User: A phenylalanine in a loop of UDP-glucose 4-epimerase has several side chains of this 87-residue minibinder gathered around it. How does the rest of the site fit together?
Target: MVSEGTPEPAATPATDDACDLGDPAALASEDTAAIPGVVDARPEVAGERASRLAFTPAAIELIERLWAMHGPLMFHQSGGCCDGSAPMCYQDGEFKTGGQDVKLGTLELPPTAGEPHPREIGFWMSREQFAVWAHTHLTIDAVPGRGSGFSLEAPEGQRFLIRSRLLT
Starting binder: GALRLFRIAKKAAAIINKKYPEIDADVMYVDNGDEAYIMLAILDPDKGTFVRLFFDKNGKIIYKLSSGDPEIERKANDFLKIYEKLR

Computed backbone of the complex, before any changes:
């Protein structure tokens, strides 16, 4: 995998395809089967009733650390060559979403101590990425490694990644 | 336009990466359908220090997040001097 700071205009997968991105069937691997303890995000796409976005316990643990450091968070998946379709974690409102973005789901976490309301974390993707992933279920995981410098977890020795399977 | 400024920012990032091998400076162009802006991320992965700066299509800083470390702040300021000189 070539790792260069590819400009990521809001969504275009790498057109050369030298980085092995963009094939939903290849990305819908069996590696998401039987991951225990995943938490489903609330669906946000109109007409979708079942959740197609989930988070592993490891991802939620990393999210809790990032929330403690930075406050409210959001995710955005814009795609890109050589990142392996990793989602980026930002402060909420840092990534400015617009008409070329789809909110895929909302992760709900218990309130911070002393707060009355659950915490909500939106997960967005560009419309171009949504077209690539339109028939997939996405599980957000966290593993040891270094995330992209654009993503808040990069200094933490961990990185977010997507594990996927086809919806049928 | 914003793409011209993005290309200049990429050039400044490359210069900074050569000058400071310990950091990783990278630039992303975002067009969300309503506005376009440029994201700069500067990370020292060994120290875990960082600066993030976002610029609108006119080159105005519209967002900053920093670990607050004086060394990474100086390197981010050096980026800004180089970027301004190339504009």
């Amino acid at each position: 995998m070539v790792s260069e700071g590819t400009p990521e205009p809001a969504a275009t997968p790498a057109t050369d395809d030298a980085c092995d991105l963009g094939d939903p069937a290849a990305l819908a691997s069996e590696d998401t089967a039987a991951i225990p303890g995943v938490v489903d995000a609330r669906p946000e796409v109109a007409g979708e009733r079942a959740s197609r976005l989930a988070f592993t316990p490891a991802a939620i643990e990393l999210i809790e650390r990032l929330w403690a450091m930075h406050g409210p968070l959001m995710f955005h998946q814009s795609g890109g060559c050589c990142d392996g379709s990793a989602p980026m974690c930002y402060q909420d409102g840092e990534f400015k979403t617009g008409g070329q973005d789809v909110k895929l789901g909302t992760l709900e976490l218990p309130p911070t101590a002393g707060e009355p309301h659950p915490r909500e974390i939106g997960f967005w993707m560009s419309r171009e990425q949504f077209a690539v992933w339109a028939h997939t279920h996405l599980t957000i995981d966290a593993v040891p490694g270094r995330g992209s410098g654009f993503s808040l977890e990069a200094p933490e020795g961990q990185r977010f990644l997507i594990r996927s399977r086809l919806l049928t | 336009g914003a793409l011209r400024l993005f290309r200049i920012a990429k050039k400044a990032a490359a210069i900074i990466n050569k000058k400071y091998p310990e950091i990783d400076a990278d630039v992303m162009y975002v067009d969300n359908g309503d506005e376009a802006y440029i994201m700069l991320a500067i990370l020292d992965p060994d120290k875990g220090t960082f600066v993030r700066l976002f610029f609108d299509k006119n080159g105005k800083i519209i967002y900053k997040l920093s670990s607050g470390d004086p060394e990474i702040e100086r390197k981010a300021n050096d980026f800004l001097k180089i970027y301004e000189k190339l504009r």

Advisor: That is the target's Phe150, which meets the binder's Asp26, Met28, Met39, Ala41 and Arg52. The binder's sheet also covers the target's Tyr90, Gln91, Glu94 and Phe95, while a binder loop runs along target residues Lys96 to Gln100. All structures and binding outcomes here are computed predictions, not experimental measurements.

User: What happens with Asn32 to Tyr and Tyr63 to Phe in the binder?

Advisor: The calculation strongly disfavors them, so the start remains the working design. Asn32 ordinarily hydrogen-bonds to the target's Lys96 backbone, and Tyr63 to its Gln91. Tyrosine may be too bulky for the loop, and phenylalanine has no hydroxyl to offer, but the variant cannot be placed reliably, leaving the cause open.

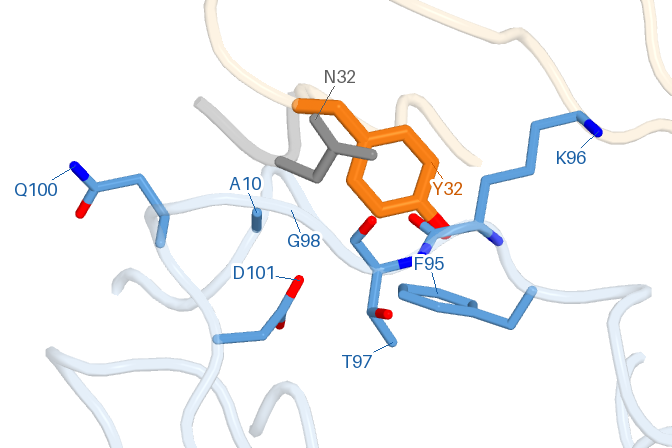
Asn32 to Tyr, overlaid on the earlier pose near Lys96 to Gly98, with the old side chain gray, the new one orange and target residues blue. Dashes in these pictures mark polar contacts in a single prediction; the text goes by what most predictions agree on, which may be fewer bonds.

User: And Phe6 to Leu with Glu35 to His?

Advisor: This pair comes out behind in the prediction and is dropped. Position 6, in the binder's helix, makes no lasting target contact either way, and loop residue 35 touches the target's Lys96 before and after. Losing a negative charge near lysine could matter, but the contacts don't explain the result.

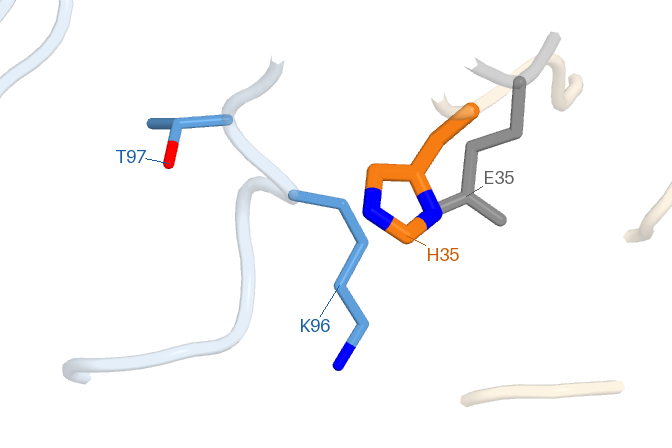
Glu35 to His beside the target's Lys96 and Thr97.

User: How about Tyr37 to Ser and Leu65 to Phe?

Advisor: They are predicted to strengthen binding, and both enter the working design. Ser37, in the second strand, gives up the tyrosine's contact and hydrogen bond with the target's Lys96. Phe65, in the fourth, keeps the leucine's contact with the target's Gln91 and also reaches His70 and Leu152. The binder's Leu43 and Phe50 now meet the target's Pro155 and His70, respectively. Broader nonpolar contact may help, though neither mutation can be credited alone.

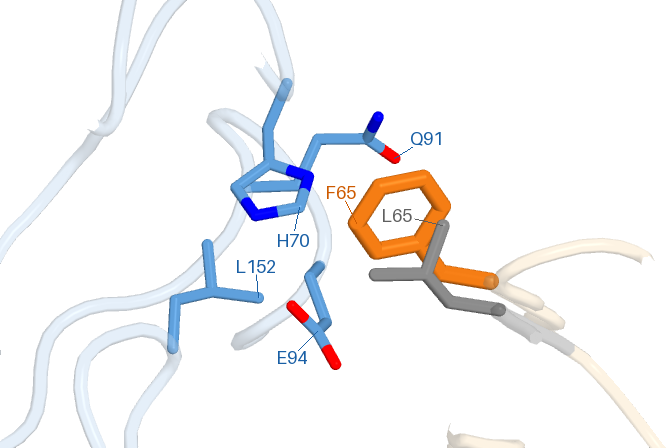
Leu65 to Phe among the target's His70, Gln91, Glu94 and Leu152.

User: What does Val27 to Ala with Gly33 to Leu do?

Advisor: It is far inferior by the score and is discarded. Position 27 only grazes the target's Phe150 in either form. Gly33 hardly touches the target, whereas Leu33 leans on its Lys96 and Thr97. Meanwhile the binder's Asn32 trades its hold on the target's Thr97 to Gly99 for Asp101, and binder Asp31 nears the like-charged target Glu128. The loop may need glycine's flexibility to sit as before.

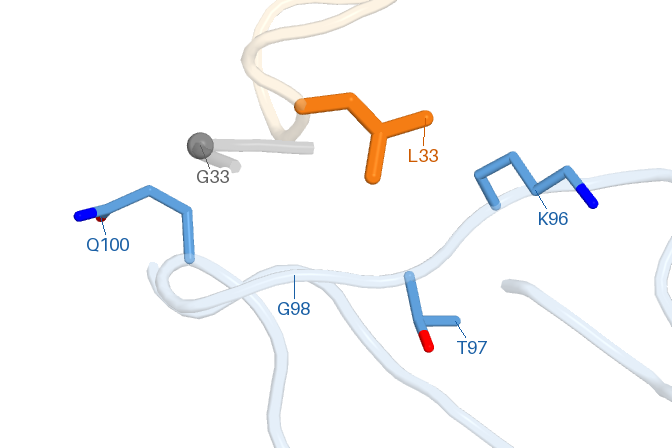
Gly33 to Leu near the target's Lys96, Thr97 and Gln100.

User: Suppose the next step is Tyr63 to Ala and Phe65 to Lys.

Advisor: That is computed to be highly unfavorable, and neither is kept. Ala63 loses the tyrosine's hydrogen bond to the target's Gln91 and its contact with Gly93 and Glu94. Lys65 forms hydrogen bonds to the target's His70 and Gln91, but these apparently cannot make up for removing neighboring aromatic rings from the fourth strand.

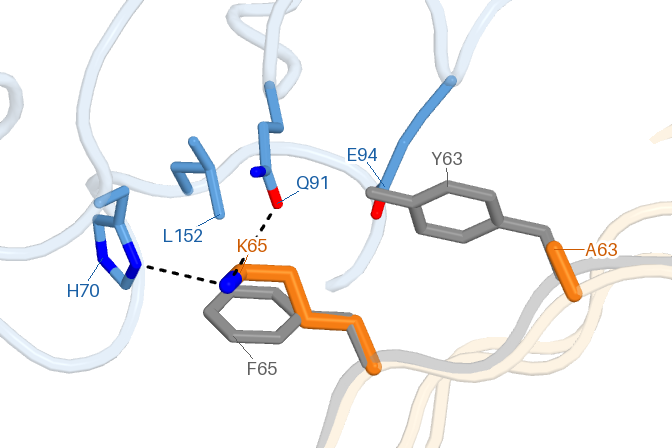
Phe65 to Lys and Tyr63 to Ala near the target's His70, Gln91 and Glu94, with the old binder overlaid on the new pose.

User: What about Asn32 to Ala and Tyr63 to His?

Advisor: The variant falls far behind in the prediction and is set aside. Ala32 and His63 each merely brush the target's Lys96, so the asparagine's loop bonds and the tyrosine's bond to Gln91 are gone. The binder's Arg52 also loses its bond to the target's Phe150 backbone. Histidine can hydrogen-bond, but perhaps lacks tyrosine's reach.

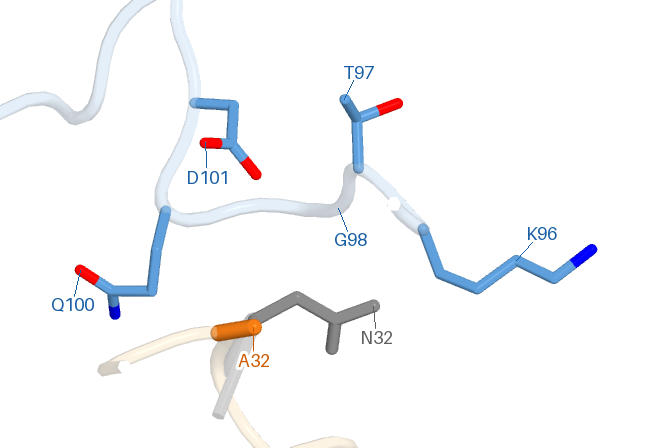
Asn32 to Ala beside the target's Lys96, Thr97 and Gly98.

User: And Asp26 to Glu with Phe65 to Leu?

Advisor: The calculation favors this step, and both mutations are carried forward alongside Ser37. Glu26, in the first strand, rests against the target's Phe150 as aspartate did. The restored Leu65 touches only the target's Gln91, and the binder's Arg52 regains a hydrogen bond to the target's Gly149 backbone. That bond may contribute, and the phenylalanine's wider contact appears dispensable.

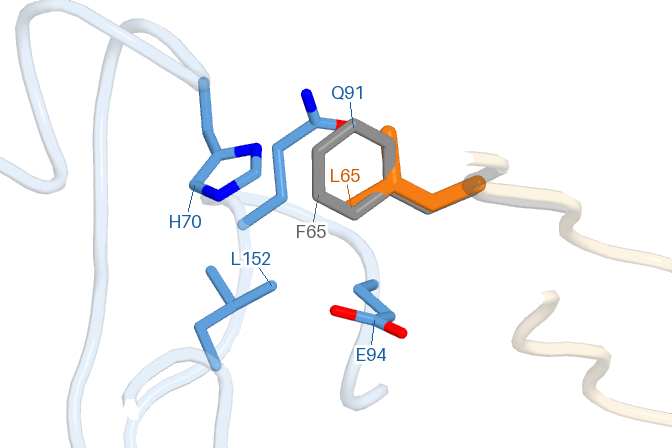
Phe65 to Leu near the target's His70, Gln91 and Leu152, with the old binder overlaid on the new pose.

User: How do Leu43 to Val and Pro45 to Lys fare?

Advisor: They are predicted to weaken binding sharply, so the working design stands. The shorter Val43 touches the target's Gly149 instead of Pro155. In the following binder loop, Pro45 lies against the target's Arg146, which Lys45 scarcely reaches. Lysine is plausibly a poor neighbor for arginine, and it lacks proline's rigidity.

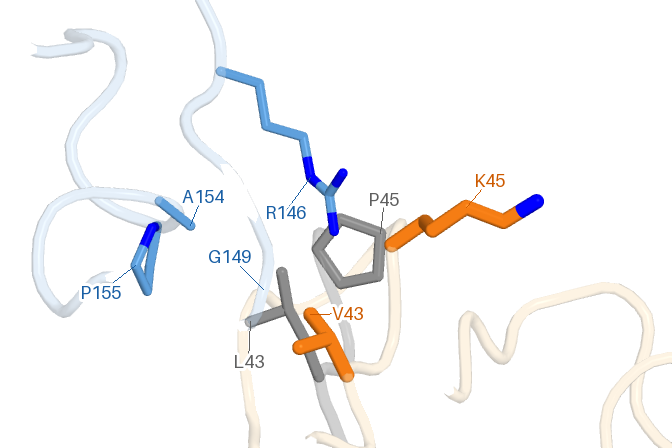
Leu43 to Val and Pro45 to Lys near the target's Arg146, Gly149 and Pro155.

User: What if Glu26 to Arg comes with Leu65 to Arg?

Advisor: The result is inferior by the score and is not adopted. Arg26 still touches the target's Phe150 but brings positive charge close to its Arg146, while Arg65 adds a hydrogen bond to the target's His70. The binder shifts, and its Pro45 leaves Arg146 as its Arg52 loses the Gly149 bond. Charge repulsion is a reasonable suspect.

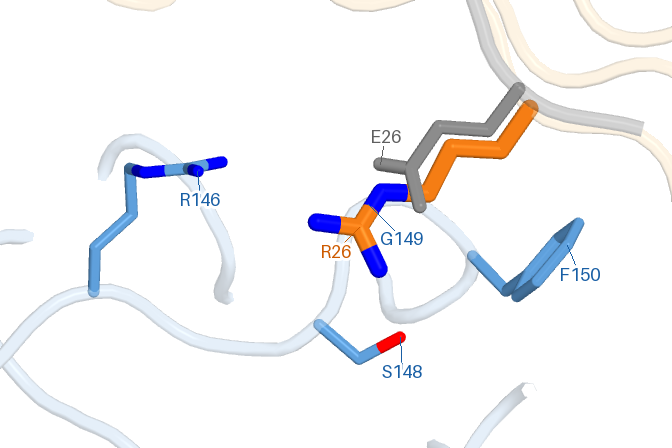
Glu26 to Arg near the target's Arg146 and Phe150.

User: And Asn32 to Ala together with Leu43 to Val?

Advisor: This is heavily disfavored by the calculation and goes no further. Ala32 only skims the target's Lys96 and Gln100, and Val43 falls short of the target's Pro155. The binder moves, and its Asp34 lets go of the target's Gly98 and Gly99. That suggests Asn32 helps position the surrounding loop, although both mutations remove contacts.

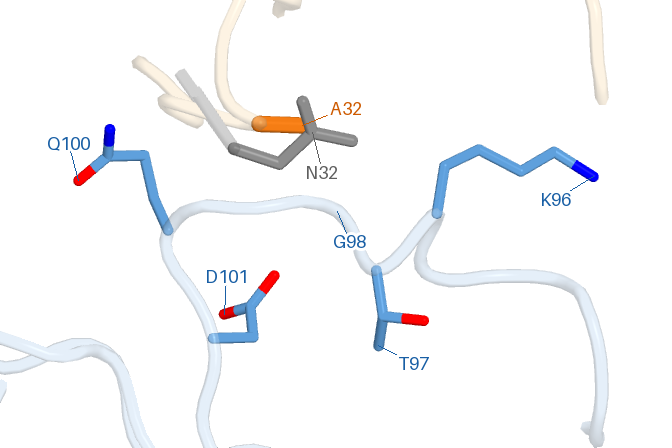
Asn32 to Ala alongside the target's Lys96 to Gly98 and Gln100.

User: What follows from Asp24 to Glu and Arg52 to His?

Advisor: They are predicted to weaken binding severely, so both are rejected. In the working design, Asp24 forms a salt bridge with the target's Arg146. Arg52, on the third strand, forms one with the target's Glu94, bonds to the Gly149 and Phe150 backbone, and touches Leu152. Short, mostly neutral histidine is unlikely to do all that, though the model finds no dependable arrangement to inspect.

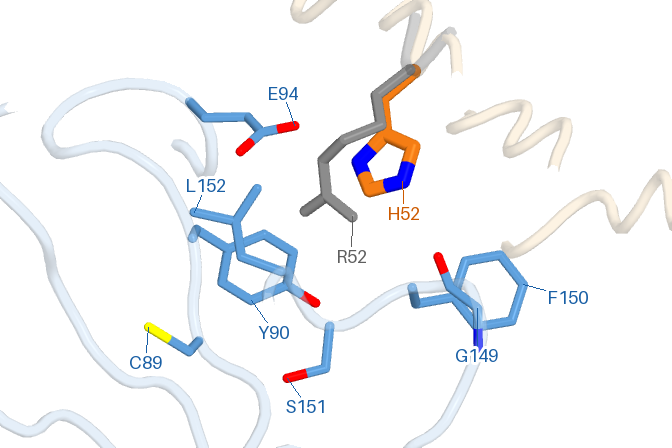
Arg52 to His, overlaid on the earlier pose near the target's Glu94, Gly149 and Phe150.

User: How does Asn32 to Thr with Phe54 to Thr compare?

Advisor: It comes out behind in the prediction and is left out. Thr32 preserves the backbone pairing with the target's Gly99 and Gln100 but loses the hydrogen bond to Lys96, and the binder's Asp34 detaches. On the third strand, Phe54 covers the target's Glu94 and Phe95, whereas Thr54 barely reaches Glu94. The binder's Met28 and Met39 gain contact with Phe95, perhaps softening the loss.

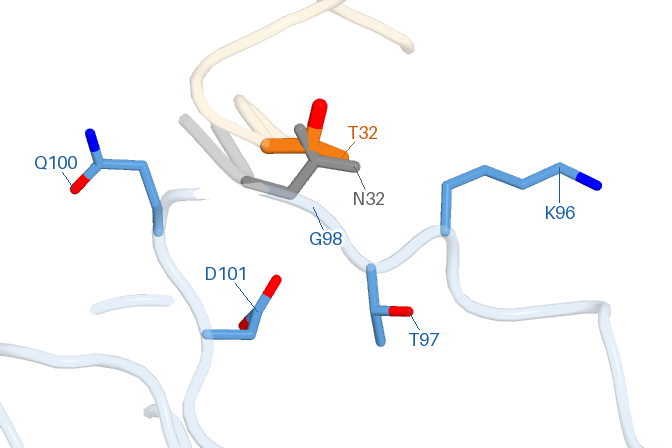
Asn32 to Thr beside the target's Lys96, Thr97 and Gln100.

User: What about Glu26 to Phe and Gly33 to His?

Advisor: The pair is computed to be very unfavorable and is not retained. An aromatic residue might seem a natural replacement for Glu26 beside the target's Phe150, but no trustworthy complex emerges. Losing the acid or the loop glycine could be responsible; there are no contacts to decide by.

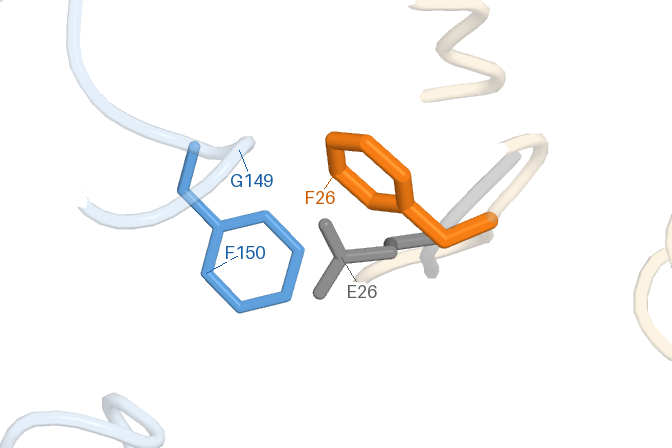
Glu26 to Phe by the target's Gly149 and Phe150.

User: And Gly33 to Glu with Arg52 to Leu?

Advisor: These are far inferior by the score, leaving the working design unchanged. Leucine cannot supply the arginine's salt bridge to the target's Glu94 or its side-chain hydrogen bonds, and glutamate may constrain the loop at position 33. The binder's placement is too uncertain to separate these explanations.

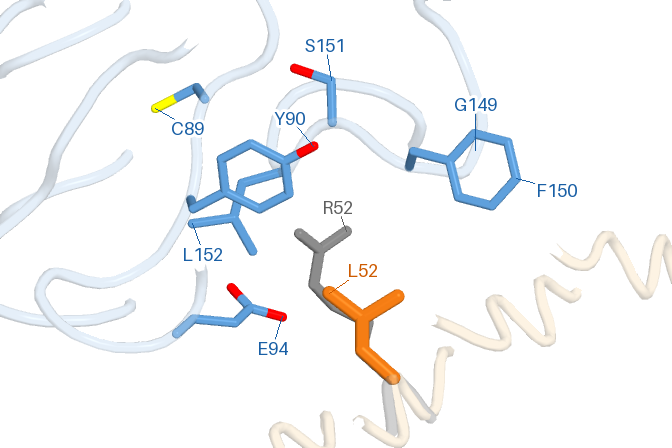
Arg52 to Leu, overlaid on the earlier pose near the target's Glu94, Phe150 and Leu152.

User: What happens with Arg52 to Asn and Leu65 to Ile?

Advisor: The calculation disfavors them by a wide margin, and they are dropped. The binder docks differently: Asn52 hydrogen-bonds to the target's Ala131 backbone and His135, and Ile65 leaves the target's Gln91 for Ala131. Since Leu65 to Ile is the milder chemical change, I infer that arginine helps fix the original position.

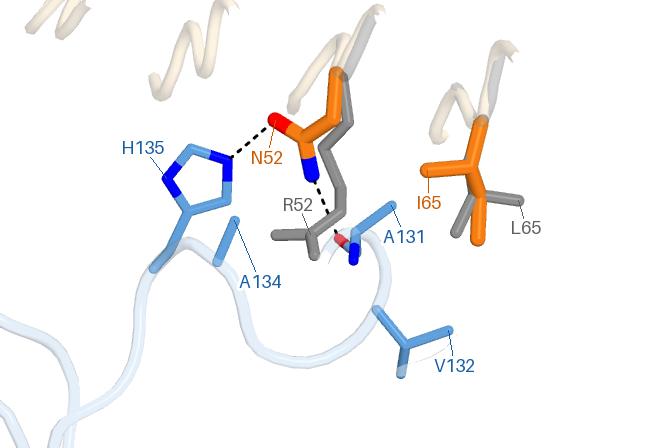
Arg52 to Asn and Leu65 to Ile near the target's Ala131 and His135, with the old binder overlaid on the new pose.

User: How about Gly48 to Ile and Leu65 to Phe?

Advisor: They are predicted to weaken binding greatly and are not kept. Ile48, on the third strand, presses on the target's Pro155, which glycine only brushed, and Phe65 again reaches the target's His70 and Leu152. However, the binder shifts, its Leu43 losing Pro155 and its Phe50 losing His70. Phe65 was part of an earlier gain, so crowding by Ile48 seems the likelier cause.

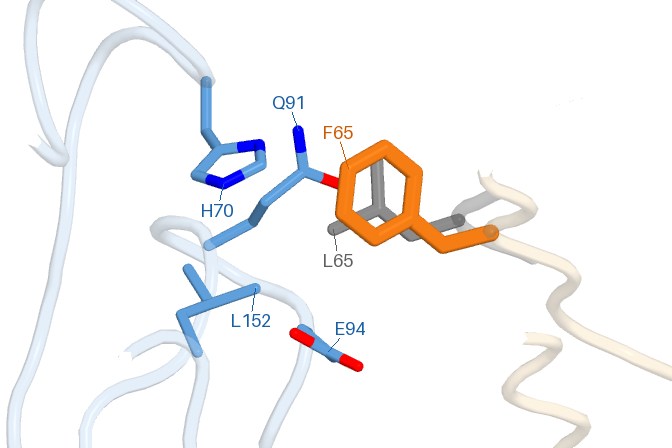
Leu65 to Phe beside the target's His70, Gln91 and Leu152.

User: And Asp24 to Ser with Ala41 to Arg?

Advisor: This variant lands far behind in the prediction and is discarded, with no credible docked structure. Serine cannot keep the salt bridge to the target's Arg146, and arginine puts a long, charged side chain where little Ala41 fits against the target's Phe150. Either could be the problem.

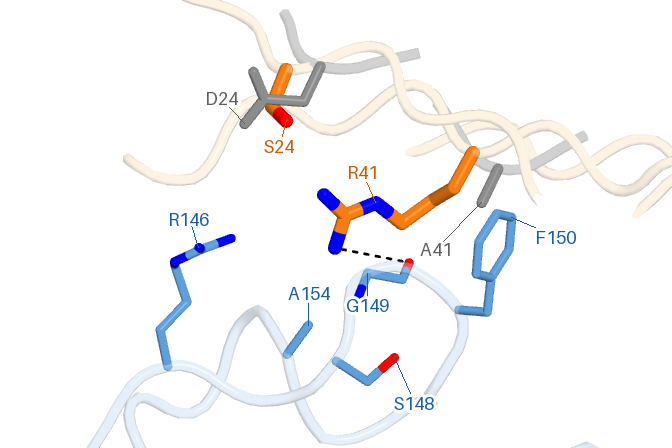
Ala41 to Arg and Asp24 to Ser near the target's Arg146, Gly149 and Phe150.

User: Which design is best overall?

Advisor: The one carrying Asp26 to Glu and Tyr37 to Ser, with its original Leu65. It is far superior to the start by the score, and its interface is predicted with confidence.
Final binder: GALRLFRIAKKAAAIINKKYPEIDAEVMYVDNGDEASIMLAILDPDKGTFVRLFFDKNGKIIYKLSSGDPEIERKANDFLKIYEKLR

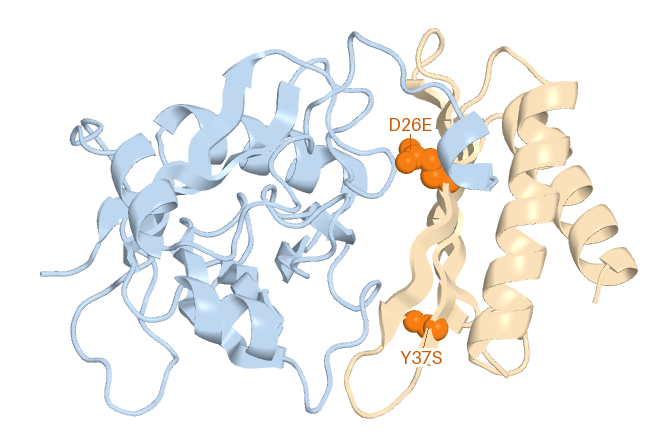
The whole final complex, with the target pale blue, the binder pale orange and side chains that differ from the start as orange spheres.

User: So what does this target want from a binder?

Advisor: The predictions favor a largely nonpolar sheet with well-placed polar anchors, though paired mutations make each position's role an inference. On the binder, they favor arginine at 52 to link the target's Glu94 with its Gly149 and Phe150 backbone, asparagine at 32 to grip its Lys96 to Gln100 loop, and tyrosine at 63 for its Gln91. Acidic residues at 24 and 26 suit the neighborhood of the target's Arg146.

The binder's Met28, Met39 and small Ala41 surround the target's Phe150, while its Val30 and Phe54 cover Phe95. Binder Leu43, Pro45 and Phe50 meet the target's Pro155, Arg146 and His70, respectively. Serine suffices at binder position 37, and leucine at 65.

The predictions argue against replacing the anchors, putting positive charge near the target's Arg146, or enlarging the binder's Gly33, Ala41 or Gly48. New contacts tend not to pay in these models when established ones are lost along the way.